Mutating an antibody Fv against a bacterial NIPSNAP domain-containing protein

The surface that this antibody covers on its target, a bacterial NIPSNAP domain-containing protein, is mostly helical, with small contributions from a strand and a loop. Acidic and basic side chains are plentiful there, interspersed with leucines, a valine and a histidine. None of the binders described here has been made or assayed; their structures and binding effects are computed.

Target sequence: MIYDHRTYTCRPGTIRKHLTLYGEHGFDVQRRHLGEPIVYGAVETGDVNSYVHIWCYDDAADRAARRAALAADPEWQVYLKRSAEAGYLVSQVNQLLAPVPFFTPKRG

Starting Fv: VH: QVQLVQSGAEVKKPGASVKVSCKASGYTSTSYPIHWVRQAPGQGLEWMGRIYIDEPVAKYAPRLQDRVTMTRDTSTSTVYMELSSLRSEDTAVYYCARLDNLDPNYWGQGTTVTVSS VL: DVVMTQSPLSLPVTLGQPASISCKSSQSFLSSVWPIPINWFQQRPGQSPRRLIYEVSTRDSGVPDRFSGSGSGTDFTLKISRVEAEDVGVYYCMQSVQKPYTFGQGTRLEIK

The predicted pose of the binder on its target:
């Protein structure tokens, strides 16, 4: 099991517009391929133009397969086109995490 | 300015199909979806689904998914909604609309579909 | 499916008086920070619907400031501070948080 911890940053003043765009066009298809995210939230303190989302996979091969299926989905491609046209996103960073044996994320 | 212009009224018999068109005109990005919403006489609004113009990607309300098909013609900026196996309860005004929160809200003029024997 | 329940379904109002329409969702939309895509539409007699409010409280372009929206969780409200004759029609709330998008049953506003 691995976690993909992702931090995305938007131009100042655009994060609400971006998350509206994502919620209407991208979340359903992304969830359909990647499953339920462990965390999805906007940063309230610090870099407030950023949001964080964390996905869980069985292993690196599972991650590669699910991400490839997502990339091939025309609904995801429409979202990516709209996102690129809107130009709200500035940067994307991820970290792959190994689970620790004494903790399992709560769903809920 | 953006306008959504729909095809004219239709009278159909039960069991037939109807295909309503919606043409987008003005400076409209083809990346934005066109939604379909219907209103039976004296009733409220029911979302039927949406389709993008530039990709053949549609999403339908589960209640209608077995009978509704949405298509598009990118060259004319036109979308189509086809409802099959018509019943008397499908008598309604059918609207196309832009419903995305980030975009200006536009509605077509509506297309009356009457299903009667 | 998210069910949106409006009350009242019929709302007779005296000209110049306030009006309030309630919309309750069957699911809670928890966001203290980000806009919830709850919309309000007006349909005047014989016309297509028109969006008044989006994201709970943001007025659409050209909508008079006597219209306001509020709410959180499961409870959302459209208010008209002073009803005018042109406000006659049916008002619908809609959620666009998840598909299928769903409307309330409508509230018919009439002048007494």
């Amino acid at each position: 099991m691995i976690y993909d911890h992702r931090t995305y940053t938007c131009r100042p003043g655009t994060i609400r517009k971006h998350l509206t765009l994502y919620g209407e066009h991208g979340f359903d298809v992304q969830r359909r391929h990647l499953g339920e995210p462990i965390v999805y939230g906007a940063v309230e303190t610090g870099d407030v133009n950023s949001y964080v989302h964390i996905w869980c996979y069985d292993d690196a091969a599972d991650r590669a397969a699910r991400r490839a299926a997502l990339a091939a989905d025309p609904e995801w491609q429409v979202y990516l086109k709209r996102s690129a046209e809107a130009g709200y996103l500035v940067s994307q960073v991820n970290q792959l995490l190994a689970p620790v044996p004494f903790f399992t994320p709560k769903r809920g | 300015q953006v306008q959504l212009v729909q095809s004219g009224a239709e009278v159909k018999k039960p069991g037939a199909s109807v295909k309503v068109s919606c043409k987008a005109s003005g400076y409209t990005s083809t990346s934005y979806p066109i939604h379909w919403v219907r209103q039976a006489p004296g009733q409220g609004l029911e979302w039927m689904g949406r389709i993008y113009i530039d990709e053949p990607v549609a999403k339908y309300a589960p209640r209608l998914q077995d009978r509704v098909t949405m298509t598009r013609d990118t060259s004319t900026s036109t979308v189509y909604m086809e409802l099959s196996s018509l019943r008397s309860e499908d008598t309604a005004v059918y609207y196309c609309a832009r419903l995305d929160n980030l975009d200006p809200n536009y509605w077509g003029q509506g297309t009356t579909v009457t299903v009667s024997s | 499916d998210v069910v949106m329940t409006q009350s009242p379904l019929s709302l007779p109002v005296t000209l110049g008086q306030p009006a309030s329409i309630s919309c309750k969702s069957s699911q809670s939309f928890l966001s203290s920070v980000w806009p919830i895509p709850i919309n309000w539409f007006q349909q005047r007699p014989g016309q297509s619907p028109r969006r008044l409010i989006y994201e709970v409280s943001t007025r659409d372009s050209g909508v008079p400031d006597r219209f306001s929206g509020s709410g959180s969780g499961t409870d959302f409200t459209l208010k008209i501070s002073r009803v005018e004759a042109e406000d006659v029609g049916v008002y619908y709330c809609m959620q666009s948080v998840q598909k299928p998008y769903t409307f309330g049953q409508g509230t018919r506003l009439e002048i007494k």

Binder residues are labelled HC (heavy chain) or LC (light chain), and numbering is sequential along each chain, with no antibody scheme applied. Each candidate is built on, and compared with, the parent sequence, meaning the best design so far.

The first candidate is HC S31E, and the predicted verdict is a loss. HC Ser31, in CDR-H1, only grazes target Arg82 and Glu85. A glutamate might pair with the former or be repelled by the latter, but the variant cannot be placed reliably, so the cause stays open. The mutation is dropped.

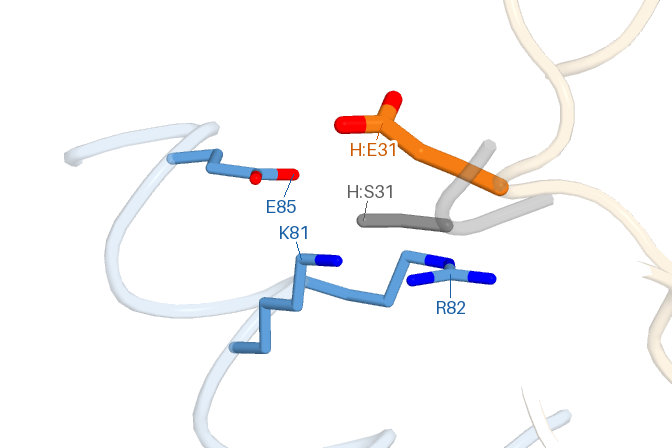
HC S31E beside target Lys81, Arg82 and Glu85, with the old side chain in gray, the new one in orange and target residues in blue. Throughout, dashed lines are the polar contacts of just the one model drawn; the text follows the consensus of the predictions, so the two can differ.

The predicted interaction between the target and the HC D100N variant suffers. HC Asp100, in CDR-H3, hydrogen-bonds to target His25 and forms a salt bridge with Arg82, but lies near the like-charged Glu24. Asparagine would remove both the repulsion and the salt bridge, possibly a poor exchange, although its own contacts are uncertain. The parent sequence stands.

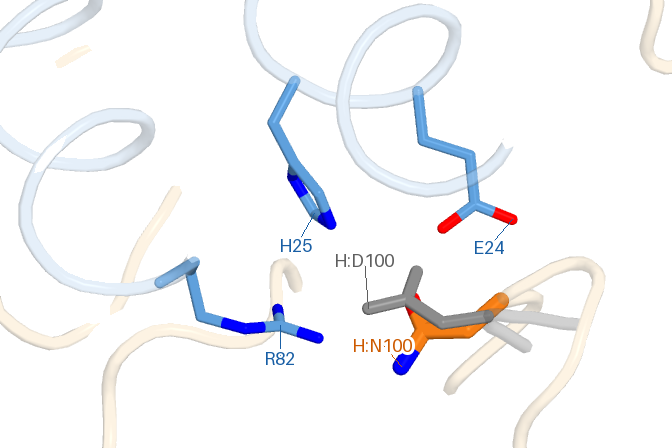
HC D100N with target Glu24, His25 and Arg82.

In the HC Y52Q variant, the binder's modelled hold on the target is weaker. HC Tyr52, in CDR-H2, hydrogen-bonds to target His25 and rests against both His25 and Val78. Glutamine can form hydrogen bonds but has no ring, which suggests that the flat packing surface matters. No dependable structure confirms this, and the tyrosine stays.

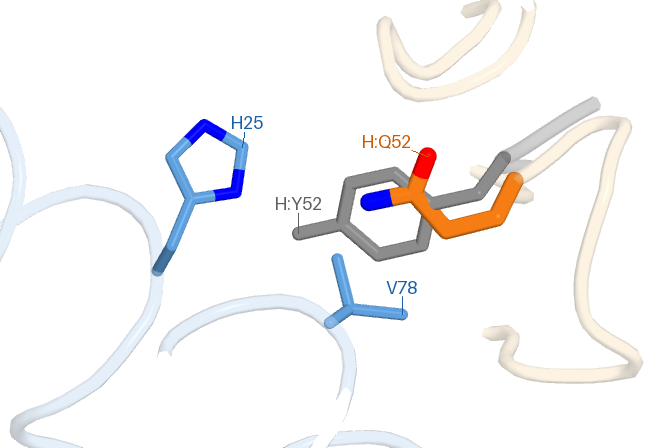
HC Y52Q with target His25 and Val78.

Against the parent sequence, HC Y52M/LC W34D is predicted to make a far poorer binder. Methionine lacks the ring and hydroxyl of HC Tyr52. In CDR-L1, aspartate puts a charge where LC Trp34 lies against target Ile15, Arg16, Leu19 and Ala42, a largely nonpolar patch. Either mutation could be costly, and the binding geometry is unresolved. Neither is kept.

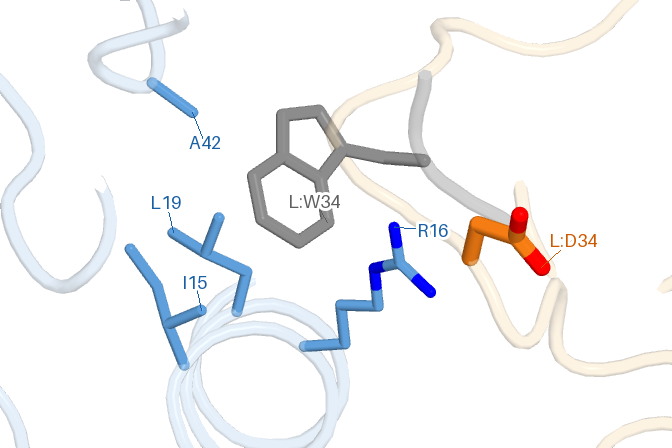
LC W34D with target Ile15, Arg16, Leu19 and Ala42.

A basic substitution in CDR-H2, HC Y52K, greatly weakens predicted binding. Lysine offers a flexible, charged chain in place of the ring that meets target His25 and Val78. Lost aromatic packing is again a reasonable inference, though the variant has no trustworthy pose. It is discarded.

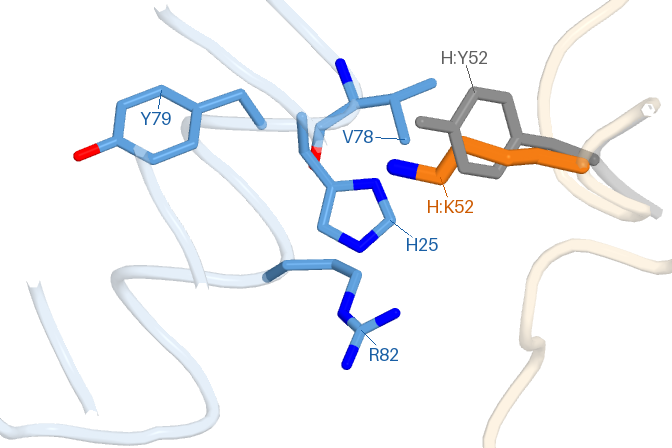
HC Y52K laid onto the parent's pose, with target His25, Val78, Tyr79 and Arg82.

For HC D54Y/LC S96D, the computed verdict is a large loss. Tyrosine cannot reproduce the salt bridge from HC Asp54, in CDR-H2, to target Lys81. LC Ser96, in CDR-L3, brushes target Glu24, which might repel an aspartate. With the mutations combined and the new contacts uncertain, these explanations cannot be separated, and the parent sequence is retained.

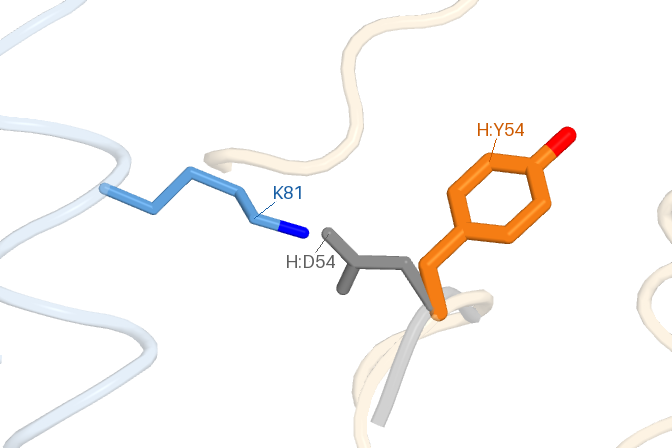
HC D54Y superimposed on the parent's pose, with target Lys81.

The modelled interaction between the target and the HC D100S variant benefits greatly. Where aspartate set a negative charge near target Glu24, serine hydrogen-bonds to that residue, giving up the old links to His25 and Arg82. Target Arg82 also loses its salt bridge to HC Asp103 and gains one with HC Asp54. Since asparagine does not help, neutrality alone seems insufficient, and a small hydroxyl side chain probably fits better. This candidate becomes the parent sequence.

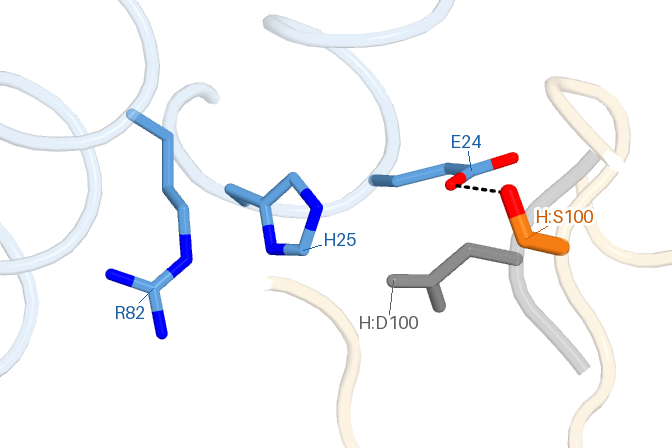
HC D100S with target Glu24, His25 and Arg82.

In the HC S100T/LC Y101L variant, the predicted hold on the target is much weaker. Threonine keeps a hydroxyl, but its added methyl could disturb the hydrogen bond to target Glu24. LC Tyr101, in CDR-L3, makes no lasting target contact, though it may support neighbouring loops. The modelled complex is too uncertain to test either idea, and both mutations are dropped.

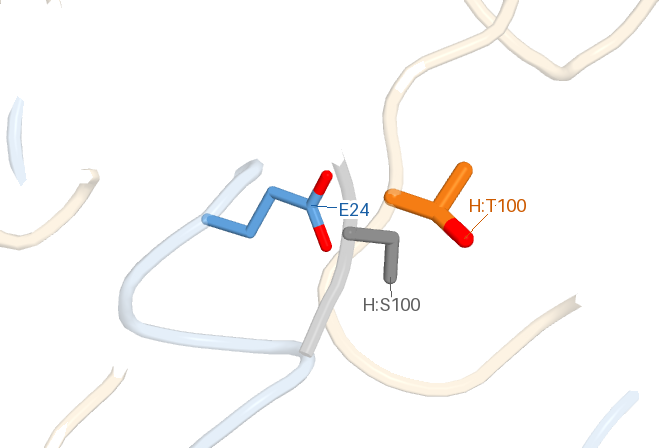
HC S100T with target Glu24.

Compared with the parent sequence, HC S31N is expected to leave binding about the same. In this parent, HC Ser31 leans on target Arg82 and forms a backbone hydrogen bond with it, and asparagine does likewise. The amide appears to add little, so serine remains.

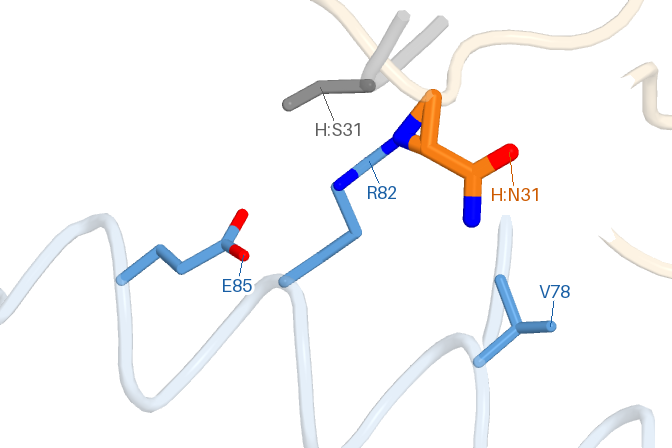
HC S31N with target Val78, Arg82 and Glu85.

An aliphatic substitution in CDR-L1, LC W34I, strengthens predicted binding. Tryptophan spans target Ile15, Arg16, Leu19 and Ala42, whereas isoleucine meets only Arg16 and Leu19, so the contacts alone do not explain the gain. A compact nonpolar side chain may simply be easier to accommodate. The mutation joins HC D100S in the parent sequence.

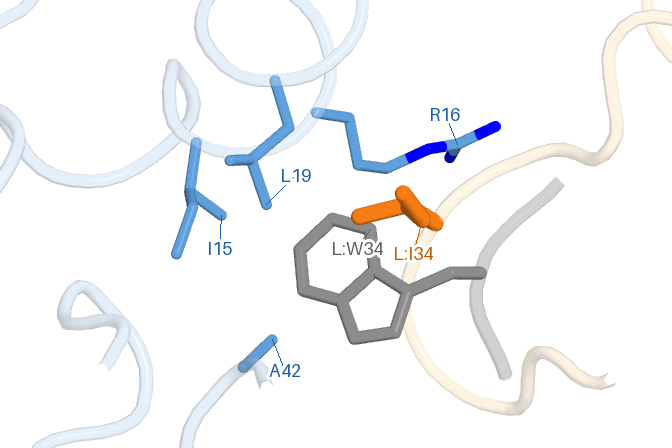
LC W34I with target Ile15, Arg16, Leu19 and Ala42.

The next candidate is HC Y52E, and the predicted verdict is a heavy loss. Glutamate still touches target Val78 and forms a salt bridge with Arg82, but the hydrogen bond and packing with His25 disappear. HC Lys59 gains salt bridges to target Asp28 and Glu75, while HC Arg50 parts from Glu75 and LC Ile34 from target Arg16. The new charge pairs apparently cannot make up for these losses, and the tyrosine is kept.

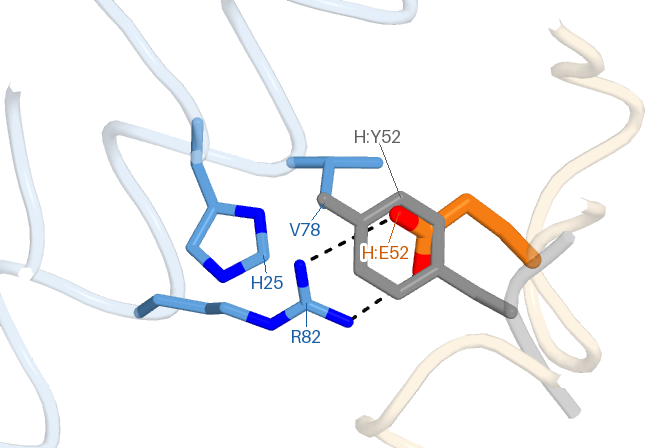
HC Y52E with target His25, Val78 and Arg82.

The computed interaction between the target and the HC S31F/HC K59Q variant benefits. Phenylalanine preserves the serine's contacts with target Arg82 and extends the packing to Leu21 and Glu85. In CDR-H2, glutamine removes a positive charge near target Arg32 and settles against Glu75. HC Thr30 gains a backbone hydrogen bond to target Arg82, and HC Arg50 trades its salt bridge with target Glu75 for a hydrogen bond to the Glu24 backbone. Broader packing and reduced repulsion may both contribute, and both mutations are carried forward.

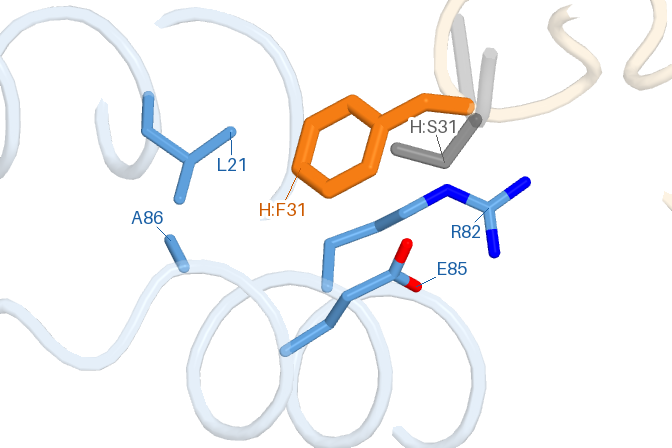
HC S31F with target Leu21, Arg82, Glu85 and Ala86.

In the HC F31D/LC E55T variant, the binder's expected hold is far weaker. Aspartate hardly reaches target Arg82 and loses the ring's packing, while threonine removes the salt bridge from LC Glu55, in CDR-L2, to target Arg16. HC Thr30 and HC Asp54 also lose their bonds to target Arg82, and HC Ser100 its bond to target Glu24, which HC Asn101 now lies against. Either mutation could be responsible, and neither is adopted.

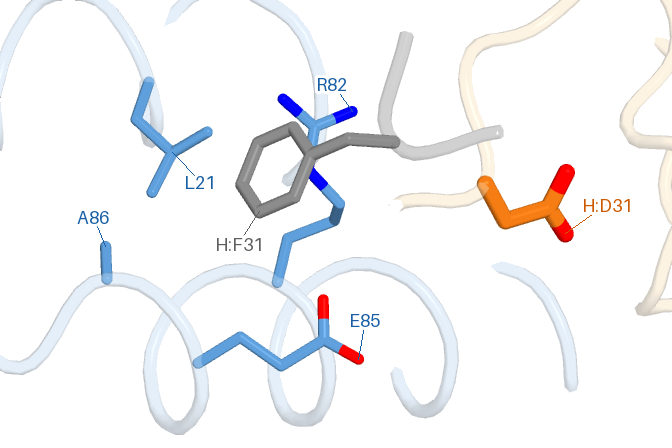
HC F31D with target Leu21, Arg82, Glu85 and Ala86.

Against the parent sequence, HC Y52T/LC S32P is predicted to give a much poorer binder. Threonine loses target His25 and merely skims Glu75 and Val78, while proline removes the hydrogen bond from LC Ser32, in CDR-L1, to target Glu44. The binder shifts: HC Arg50 regains its salt bridge to target Glu75, but HC Phe31 loses its packing with target Leu21 and Arg82, and HC Thr30 its bond to Arg82. The disruption thus extends beyond the mutated sites, and the pair is set aside.

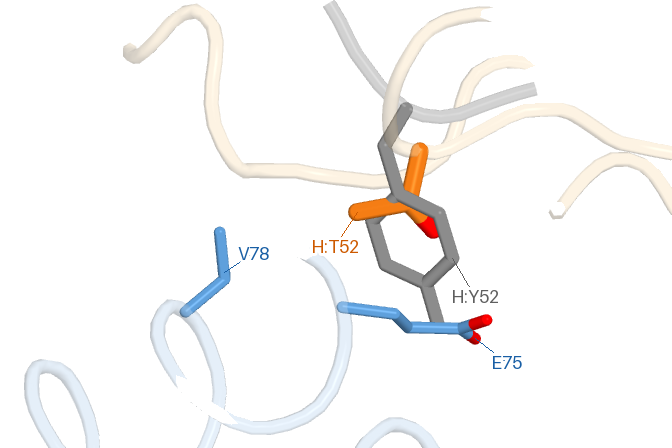
HC Y52T with target Glu75 and Val78, the parent binder laid onto the variant's pose.

A polar substitution in CDR-H1, HC F31N, sharply weakens predicted binding. Asparagine keeps the contacts with target Arg82 and hydrogen-bonds to Glu85, but no longer reaches Leu21. HC Gln59 gains a hydrogen bond to target Glu75, while HC Thr30 and HC Ser100 lose theirs to target Arg82 and Glu24, respectively. Because asparagine and serine perform alike in an earlier parent, this result suggests that the ring contributes substantially to the HC S31F/HC K59Q gain. Phenylalanine stays.

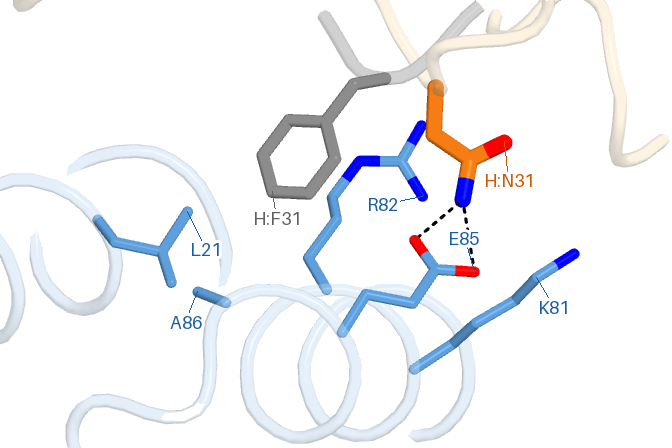
HC F31N with target Leu21, Lys81, Arg82, Glu85 and Ala86.

The best design overall carries HC S31F/HC K59Q/HC D100S/LC W34I. It is predicted to bind far better than the starting Fv, and its interface is modelled with confidence.

Final Fv: VH: QVQLVQSGAEVKKPGASVKVSCKASGYTSTFYPIHWVRQAPGQGLEWMGRIYIDEPVAQYAPRLQDRVTMTRDTSTSTVYMELSSLRSEDTAVYYCARLSNLDPNYWGQGTTVTVSS VL: DVVMTQSPLSLPVTLGQPASISCKSSQSFLSSVIPIPINWFQQRPGQSPRRLIYEVSTRDSGVPDRFSGSGSGTDFTLKISRVEAEDVGVYYCMQSVQKPYTFGQGTRLEIK

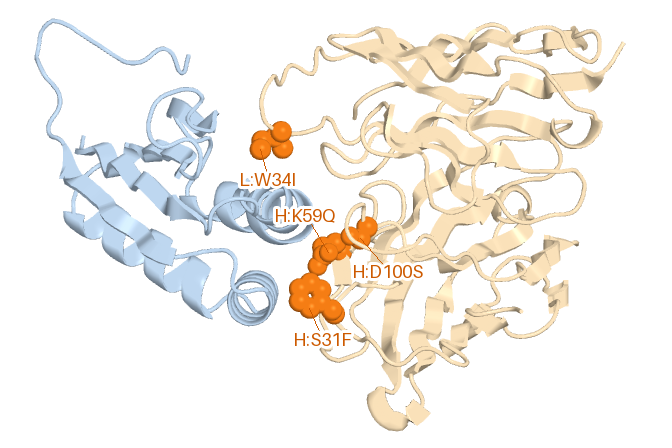
The final complex, with the target in pale blue, the binder in pale orange and the side chains that differ from the start as orange spheres.

Against this target, the predictions favor aromatic side chains on the helical surface: HC Phe31 against target Leu21, Arg82 and Glu85, and HC Tyr52 against target His25 and Val78. They also favor a small hydrogen-bond donor, HC Ser100, beside target Glu24, and a compact nonpolar residue, LC Ile34, on target Leu19. Neutral HC Gln59 is compatible with this interface, although its separate effect is unknown.

Complementary charges complete the modelled site, with HC Asp54 pairing with target Lys81 and Arg82, HC Glu55 with target Lys81, LC Glu55 with target Arg16, and LC Lys99 with target Asp28. The choices to avoid are aspartate or asparagine at HC 100, acidic or small polar residues at HC 31, and nonaromatic replacements at HC 52. Even on so charged a surface, the predictions favor keeping a well-packed ring over exchanging it for a new salt bridge or hydrogen bond.